Design review of an antibody Fv against a BamD-like lipoprotein

The target was an outer membrane lipoprotein BamD-like domain-containing protein from Spirochaetota.

Target sequence: MFKKTLFSSFLLLVFFGCSSVNVRPLSELSDPRLIFEEGLKLVSAKEYNMAMDYFNFILTNYSQPENEKYYSWALYETGFCFYMLGDDKQALDHFNLVLGSAKTRGPRNLASLLKDKISRGNGYKNTSYN

Starting Fv, numbered sequentially along each of VH and VL: VH: EVQLVESGGGLVQPGGSLRLSCAASGFTFLLDLIHWVRQAPGKGLEWVGLIILRFGFTIYDPKFQDRATISADNSKNTAYLQMNSLRAEDTAVYYCAREDDLAIEYWGQGTLVTVSS VL: DIQMTQSPSSLSASVGDRVTITCRASRDIRNDLNWYQQKPGKAPKVLIYYADTLAEGVPSRFSGSGSGTDYTLTISSLQPEDFATYYCLQAFLPPDTFGQGTKVEIK

A model of the two together, with the target as the first chain:
């Protein structure tokens, strides 16, 4: 009498059933704002490696000082993607680059908070997330 | 063009609450920061806190953290300041202001909150 | 908290004068220092950001300088519309902190 392990098959389907996210290809985008927005869709879908392709495109093609806002945000989001992937070393390296170079406070404040979280293995200071 | 309009000011009794709205138009509600800044009559500017609209992250001056809440409804392009346990020293003009790149650049005209019995 | 000490608290000047206002931070703020102008009954208006960068539409008679803990706003030739209160703001680390203000009055 053969028992089908439907639970094992269902677990494999859930494990391999990554969400499909609809993003515009980088080849169609020439505005760093739009490139960043597509990268954010990928972050929301937990597609961190793909998201970093979009953020790295900004870092390579839209440098400081002309593109300060989206460059600094892309640098932060690259660090965040590494953090979510469990690569604390690369996350810290990117957060330190944000803290050393960014002129905008959004990326700096978030980089500082996540750097502190990695150092303490603990939650936020003076912030809320939700 | 960028516009910010505060509302919800007025007379409040000591121990009461305020809930201020900051309606925004003329910009994308994506990466911007909304600040709340207040100014008591004849006094200087005092920073209350900010929200990073994309993430809902809030940062407060510690003196307000136990009784202030900054929030946003991105579908309405509106940020909010709630303050509880009001005292006479909370009497001020309350400004909301937008930071997009490097500075707090766009300010509303302010809304007066008077805390008096 | 980073404390900002602004001086003077007030000054009297004539049209055409050179005016200098200073802010000192309690620690290095890495040029994350902004200058604001406020006229009675109006919201503040940004003049200078990141210590020395003139905001769009601001007249070139305004300039900012400094680094580390010491920062300066200069008005090279005071105009009638420049009589106002001026604030510095550090935005390096939260909480943001304003200087106490400098009132520039007509002599």
């Amino acid at each position: 009498m053969f028992k089908k392990t439907l639970f094992s098959s269902f677990l494999l389907l859930v494990f391999f059933g990554c969400s499909s996210v609809n993003v515009r290809p980088l080849s169609e985008l020439s505005d760093p704002r739009l490139i960043f927005e597509e990268g954010l869709k990928l972050v929301s879908a937990k597609e961190y490696n793909m998201a970093m392709d979009y953020f790295n495109f900004i870092l390579t093609n839209y440098s400081q000082p002309e593109n300060e806002k989206y460059y600094s945000w892309a640098l932060y989001e690259t660090g965040f993607c590494f953090y979510m992937l469990g690569d604390d070393k690369q996350a810290l390296d990117h957060f330190n680059l944000v803290l050393g170079s960014a002129k905008t406070r959004g990326p700096r404040n978030l980089a500082s908070l996540l750097k502190d979280k990695i150092s303490r293995g603990n939650g936020y200071k003076n912030t809320s997330y939700n | 063009e960028v516009q910010l309009v505060e509302s919800g000011g007025g007379l409040v009794q000591p121990g009461g609450s305020l809930r201020l709205s900051c309606a925004a138009s003329g910009f994308t509600f994506l990466l911007d920061l909304i600040h709340w800044v207040r100014q008591a009559p004849g006094k200087g500017l005092e920073w209350v806190g900010l929200i990073i609209l994309r993430f809902g992250f809030t940062i407060y001056d510690p003196k307000f953290q136990d009784r202030a809440t900054i929030s946003a409804d991105n579908s309405k392009n509106t940020a909010y300041l709630q303050m509880n346990s009001l005292r006479a020293e909370d009497t001020a003009v309350y400004y909301c202001a937008r930071e997009d790149d490097l500075a707090i650049e766009y300010w509303g005209q302010g809304t007066l909150v008077t805390v008096s019995s | 908290d980073i404390q900002m000490t602004q001086s003077p608290s007030s000054l009297s000047a004539s049209v055409g004068d050179r005016v200098t206002i200073t802010c000192r931070a309690s620690r290095d703020i890495r040029n994350d220092l902004n200058w604001y102008q406020q006229k009675p009954g109006k919201a503040p208006k940004v003049l200078i950001y990141y210590a020395d960068t003139l905001a769009e539409g601001v007249p070139s008679r305004f300039s900012g300088s400094g680094s580390g803990t010491d920062y300066t706003l200069t008005i090279s030739s005071l105009q009638p519309e420049d009589f106002a209160t001026y604030y510095c703001l550090q935005a390096f680390l939260p909480p943001d902190t304003f200087g106490q203000g400098t009132k520039v009055e007509i002599k």

All structures here were modeled, and the binding outcomes were predicted from them rather than measured.

1. The first candidate modeled was VH Phe57 to Thr, and it appeared to enhance binding. In CDR-H2, Phe57 had rested against target Leu110, and the smaller threonine kept that contact, suggesting that the ring was dispensable. Elsewhere, VH His35 lost its contact with target Arg105. These contacts did not explain the gain. The candidate became the reference, the design on which the next change was built and judged.

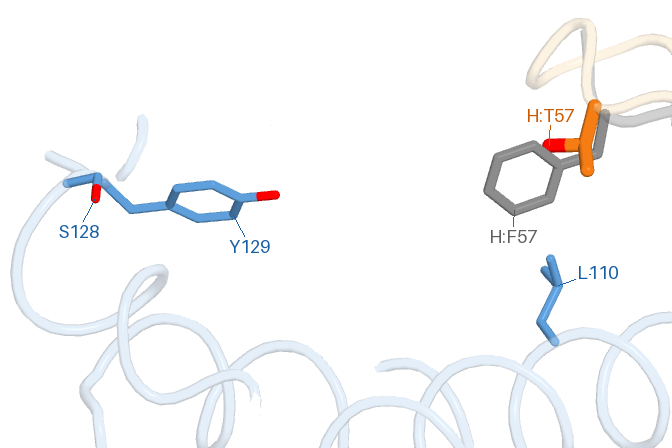
VH Phe57 (gray) to Thr (orange), with target Leu110, Ser128 and Tyr129 in blue. The close-ups each come from a single predicted structure, whose polar contacts are dashed; the text goes by what most predictions agree on, which may be fewer bonds.

2. VH Leu31 to Trp was computed to give much weaker binding. The CDR-H1 leucine had nestled against target Phe36 and Trp73, whereas the tryptophan candidate could not be placed reliably on the target. The indole was probably too bulky for this aromatic patch. The reference kept its leucine.

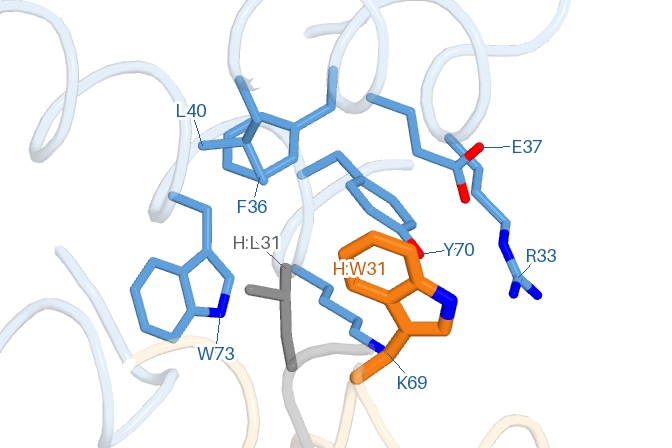
VH Leu31 to Trp, laid onto the earlier design's pose, with target Phe36, Lys69, Tyr70 and Trp73.

3. In this binder, VL Pro94 to Leu was predicted to boost binding. The CDR-L3 proline had only grazed target Asn109, and leucine, with its longer reach, packed against it. Contacts also moved in VH: Arg54 met target Trp73 and formed a salt bridge with target Glu77, a pairing also seen in the starting model, while VH Phe55 traded target Trp73 for Tyr76. VH Leu30 and Ile59 lost touch with target Glu37 and Asn109, respectively. The gain may have come from the local packing or from this wider settling. The candidate became the reference, carrying VH Thr57 and VL Leu94.

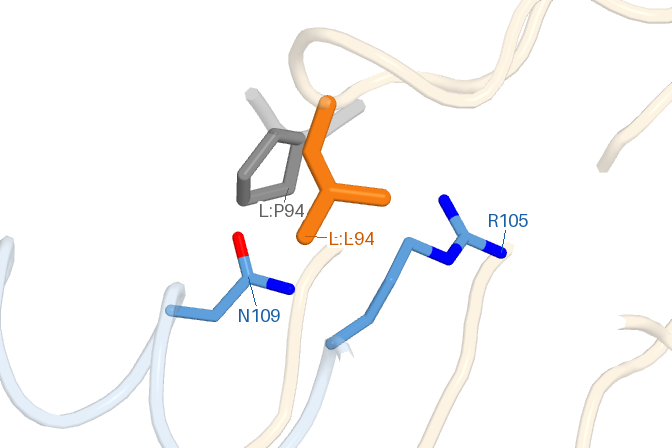
VL Pro94 to Leu, with target Arg105 and Asn109.

4. For the VL Asp32 to Phe candidate, predicted binding stayed about the same. The CDR-L1 aspartate had formed a salt bridge with target Arg108; the ring instead lay against target Lys103 and Arg108, and VH Thr57 lost contact with target Leu110. Packing along the two long basic side chains may have roughly repaid the lost charge pair. The change was not carried forward.

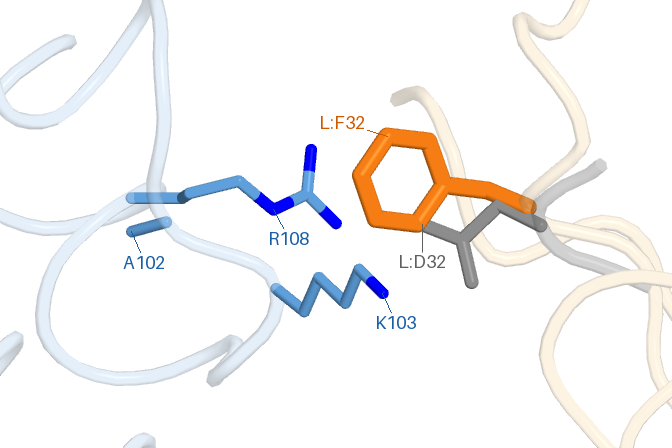
VL Asp32 to Phe, with target Ala102, Lys103 and Arg108.

5. The sequence containing VH Leu31 to Phe was predicted to bind far more loosely. Leucine had packed against target Phe36 and Trp73, and with phenylalanine no dependable binding pose emerged. Together with the tryptophan result, this suggested that the patch suited a compact aliphatic side chain better than a rigid ring. The reference stood.

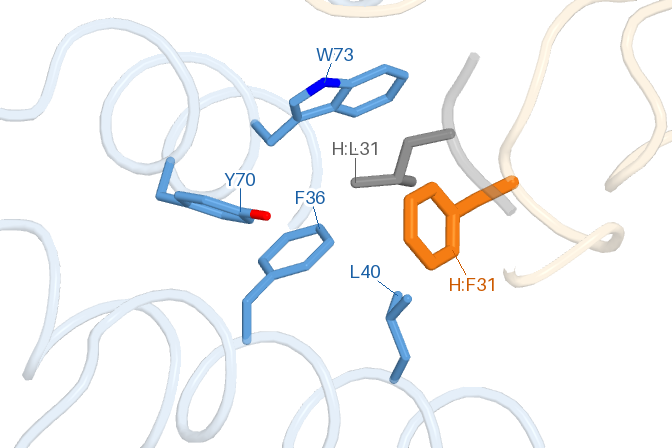
VH Leu31 to Phe, with target Phe36, Leu40, Tyr70 and Trp73.

6. Modeled next was VH Ile52 to Arg, which appeared to impair binding severely. The CDR-H2 isoleucine had made a hydrophobic contact with target Leu110. The arginine complex was too uncertain to read contacts from, but a long, charged side chain would plausibly sit badly on that nonpolar spot, especially with target Arg105 nearby. Isoleucine was retained.

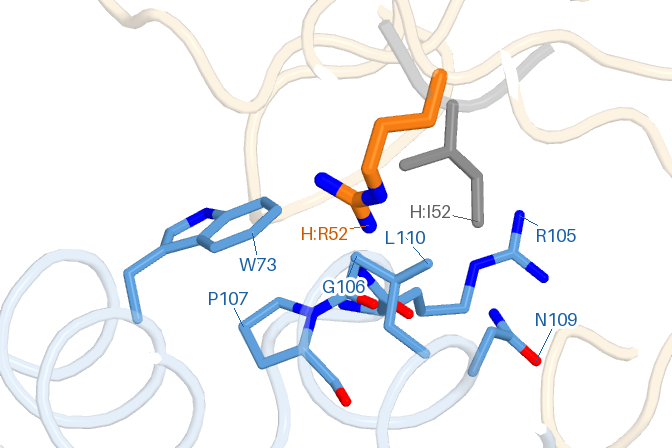
VH Ile52 to Arg, laid onto the earlier design's pose, with target Trp73, Arg105, Asn109 and Leu110.

7. Much weaker binding was computed for VL Ala91 to Tyr. This CDR-L3 alanine had hydrogen-bonded through its backbone to target Arg105 and Arg108 while packing against the former. Tyrosine kept only the packing, the Fv shifted on the target, and VH Asp101 lost its hydrogen bond to target Thr104. A small side chain was probably what let the backbone come close enough to bond. The reference was unchanged.

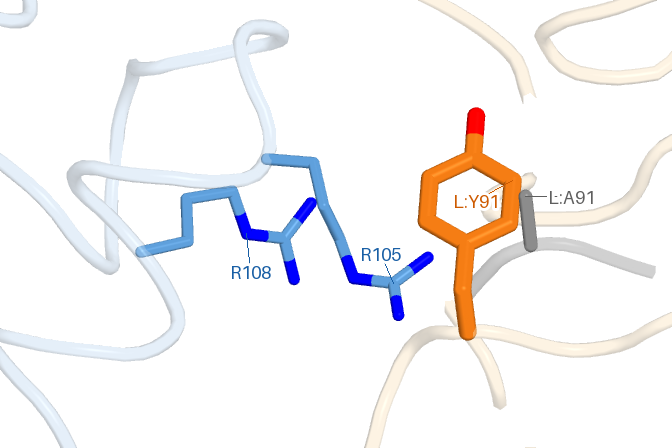
VL Ala91 to Tyr, with target Arg105 and Arg108.

8. VH Arg54 to Tyr sharply reduced predicted binding. From CDR-H2, arginine had lain against target Trp73 and Leu110 and paired with target Glu77; tyrosine touched target Leu40 instead. Its neighbor VH Phe55 left target Tyr76 and Phe80 for Trp73, and the bond from VH Asp101 to target Thr104 disappeared. A hydrogen bond gained between VL Arg30 and the backbone of target Leu99 evidently did not compensate. Arginine, which seemed valuable for supplying both packing and charge, stayed.

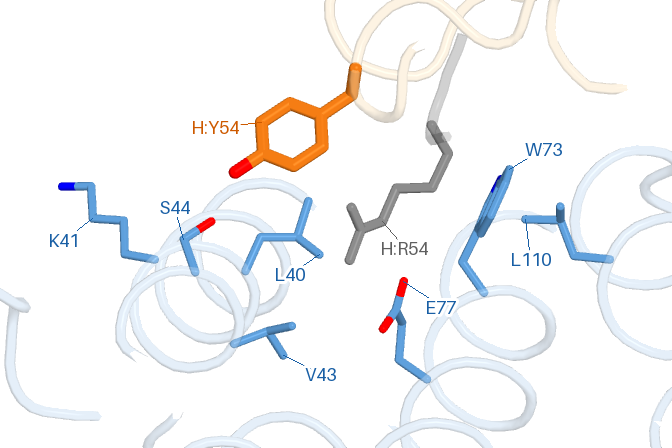
VH Arg54 to Tyr, with target Leu40, Trp73, Glu77 and Leu110.

9. For the VL Tyr50 to Gln candidate, predicted binding deteriorated greatly. The CDR-L2 tyrosine had packed against target Lys103, which glutamine scarcely reached. The ring likely offered the lysine a broad face that a flexible amide could not replace. The reference kept tyrosine.

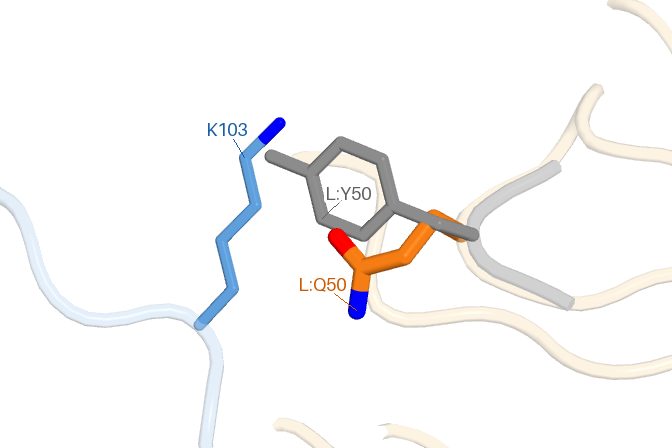
VL Tyr50 to Gln, with target Lys103.

10. The sequence containing VL Asp96 to Lys bound far more loosely in the prediction. The CDR-L3 aspartate had formed a salt bridge with target Arg105, and the lysine candidate found no trustworthy pose. Reversing the charge presumably turned attraction into repulsion. The change was dropped.

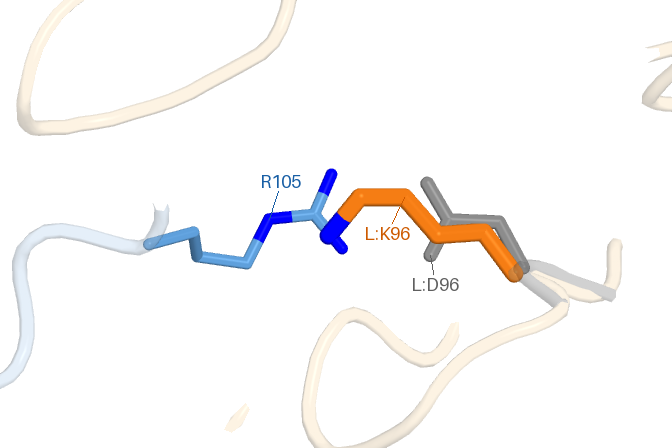
VL Asp96 to Lys, laid onto the earlier design's pose, with target Arg105.

11. When VL Asp32 to Met was modeled, it appeared to impair binding heavily. Methionine replaced the salt bridge to target Arg108 with packing, and the pose moved. VH Arg54 lost target Trp73 and Glu77, and VH Phe55 slid from target Tyr76 to Trp73. In return, VL Phe92 met target Arg108, and VH Asp100 gained a backbone hydrogen bond to target Lys69. Since phenylalanine had been tolerated here, losing the charge could not be the whole explanation; methionine's lack of contact with target Lys103 and the disturbance in CDR-H2 may have mattered more. Aspartate remained.

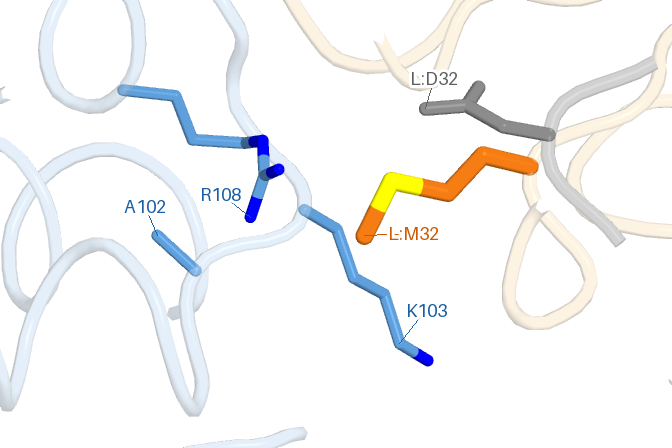
VL Asp32 to Met, with target Ala102, Lys103 and Arg108.

12. Tighter binding was computed for VH Phe55 to Arg. Phenylalanine had packed against target Tyr76, Phe80 and Leu110. Arginine kept the latter two contacts, hydrogen-bonded to target Tyr76 and added a salt bridge to target Glu77, although VL Leu94 drew away from target Asn109. Its long chain apparently preserved much of the packing while its charged tip engaged polar groups that the ring could not. This candidate became the reference.

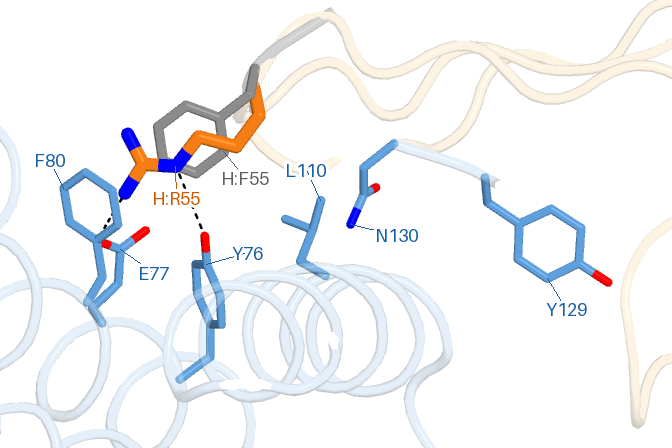
VH Phe55 to Arg, with target Tyr76, Glu77, Phe80 and Leu110.

13. In this Fv, VH Glu99 to Ile was predicted to reduce binding greatly. The CDR-H3 glutamate had formed a salt bridge with target Arg105, which isoleucine merely brushed. In the same loop, VH Asp100 lost its salt bridge to target Lys69, and VH Asp101 its bond to target Thor104. VH Leu30 also left target Leu40. Added packing by VH Leu33 on target Arg105 and VL Leu94 on target Asn109 seemed a poor exchange for that polar network. Glutamate was kept.

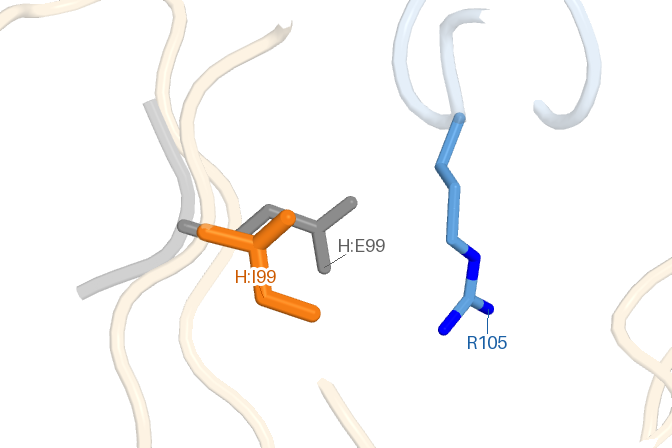
VH Glu99 to Ile, with target Arg105.

14. For the VH Leu33 to Ser candidate, binding was expected to deteriorate steeply. The CDR-H1 leucine had only lightly touched target Arg105 and Gly106, and serine made no consistent contact. VH Asp101 lost its bond to target Thr104, while VH Ile59 and VL Leu94 gained packing on target Leu113 and Asn109, respectively. The contacts did not readily explain so large a loss, though leucine may have braced the neighboring loops. The reference stood.

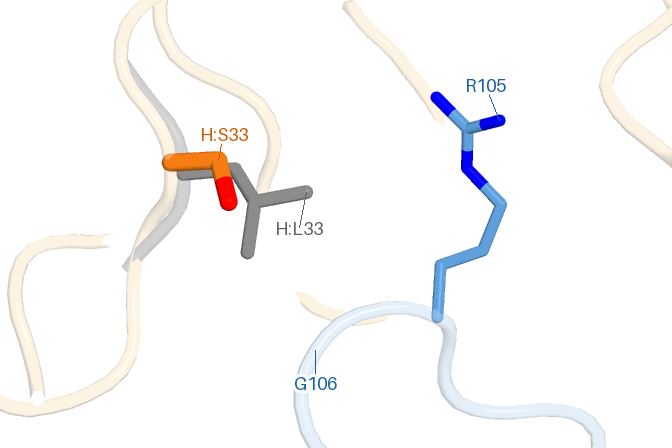
VH Leu33 to Ser, with target Arg105 and Gly106.

The best design was candidate 12, which combined VH Phe57 to Thr, VL Pro94 to Leu and VH Phe55 to Arg. It was predicted to bind far better than the starting Fv, and its interface was modeled with confidence.

Final Fv: VH: EVQLVESGGGLVQPGGSLRLSCAASGFTFLLDLIHWVRQAPGKGLEWVGLIILRRGTTIYDPKFQDRATISADNSKNTAYLQMNSLRAEDTAVYYCAREDDLAIEYWGQGTLVTVSS VL: DIQMTQSPSSLSASVGDRVTITCRASRDIRNDLNWYQQKPGKAPKVLIYYADTLAEGVPSRFSGSGSGTDYTLTISSLQPEDFATYYCLQAFLLPDTFGQGTKVEIK

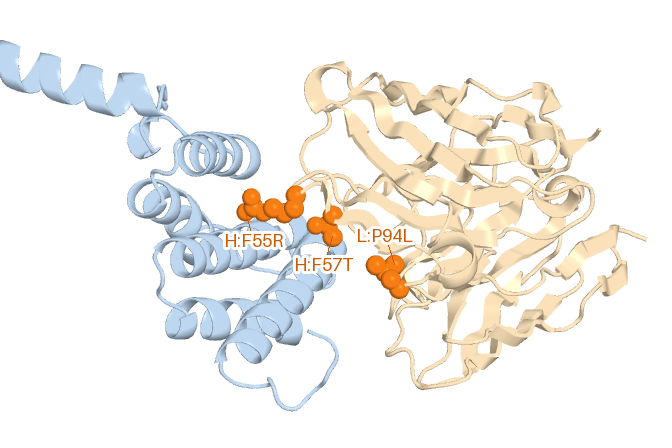
The whole final complex, with the target pale blue, the binder pale orange and the side chains that differ from the start as orange spheres.

Against the target's basic stretch, the predictions favored acidic side chains at VH 99 and VL 96 to hold target Arg105, with VH Asp100 and Asp101 engaging target Lys69 and Thr104. They also favored a small residue at VL 91, tyrosine at VL 50 against target Lys103, and aspartate or phenylalanine at VL 32 beside target Arg108. On the helical face, they preferred arginines at VH 54 and 55, which packed while pairing with target Glu77, and aliphatic residues at VH 31 and 52 for target Phe36, Trp73 and Leu110. Threonine at VH 57 and leucines at VH 33 and VL 94 were favored for less clear reasons. The predictions argued against rings at VH 31, VH 54 or VL 91, methionine at VL 32, positive charge at VH 52 or VL 96, and giving up the acid at VH 99.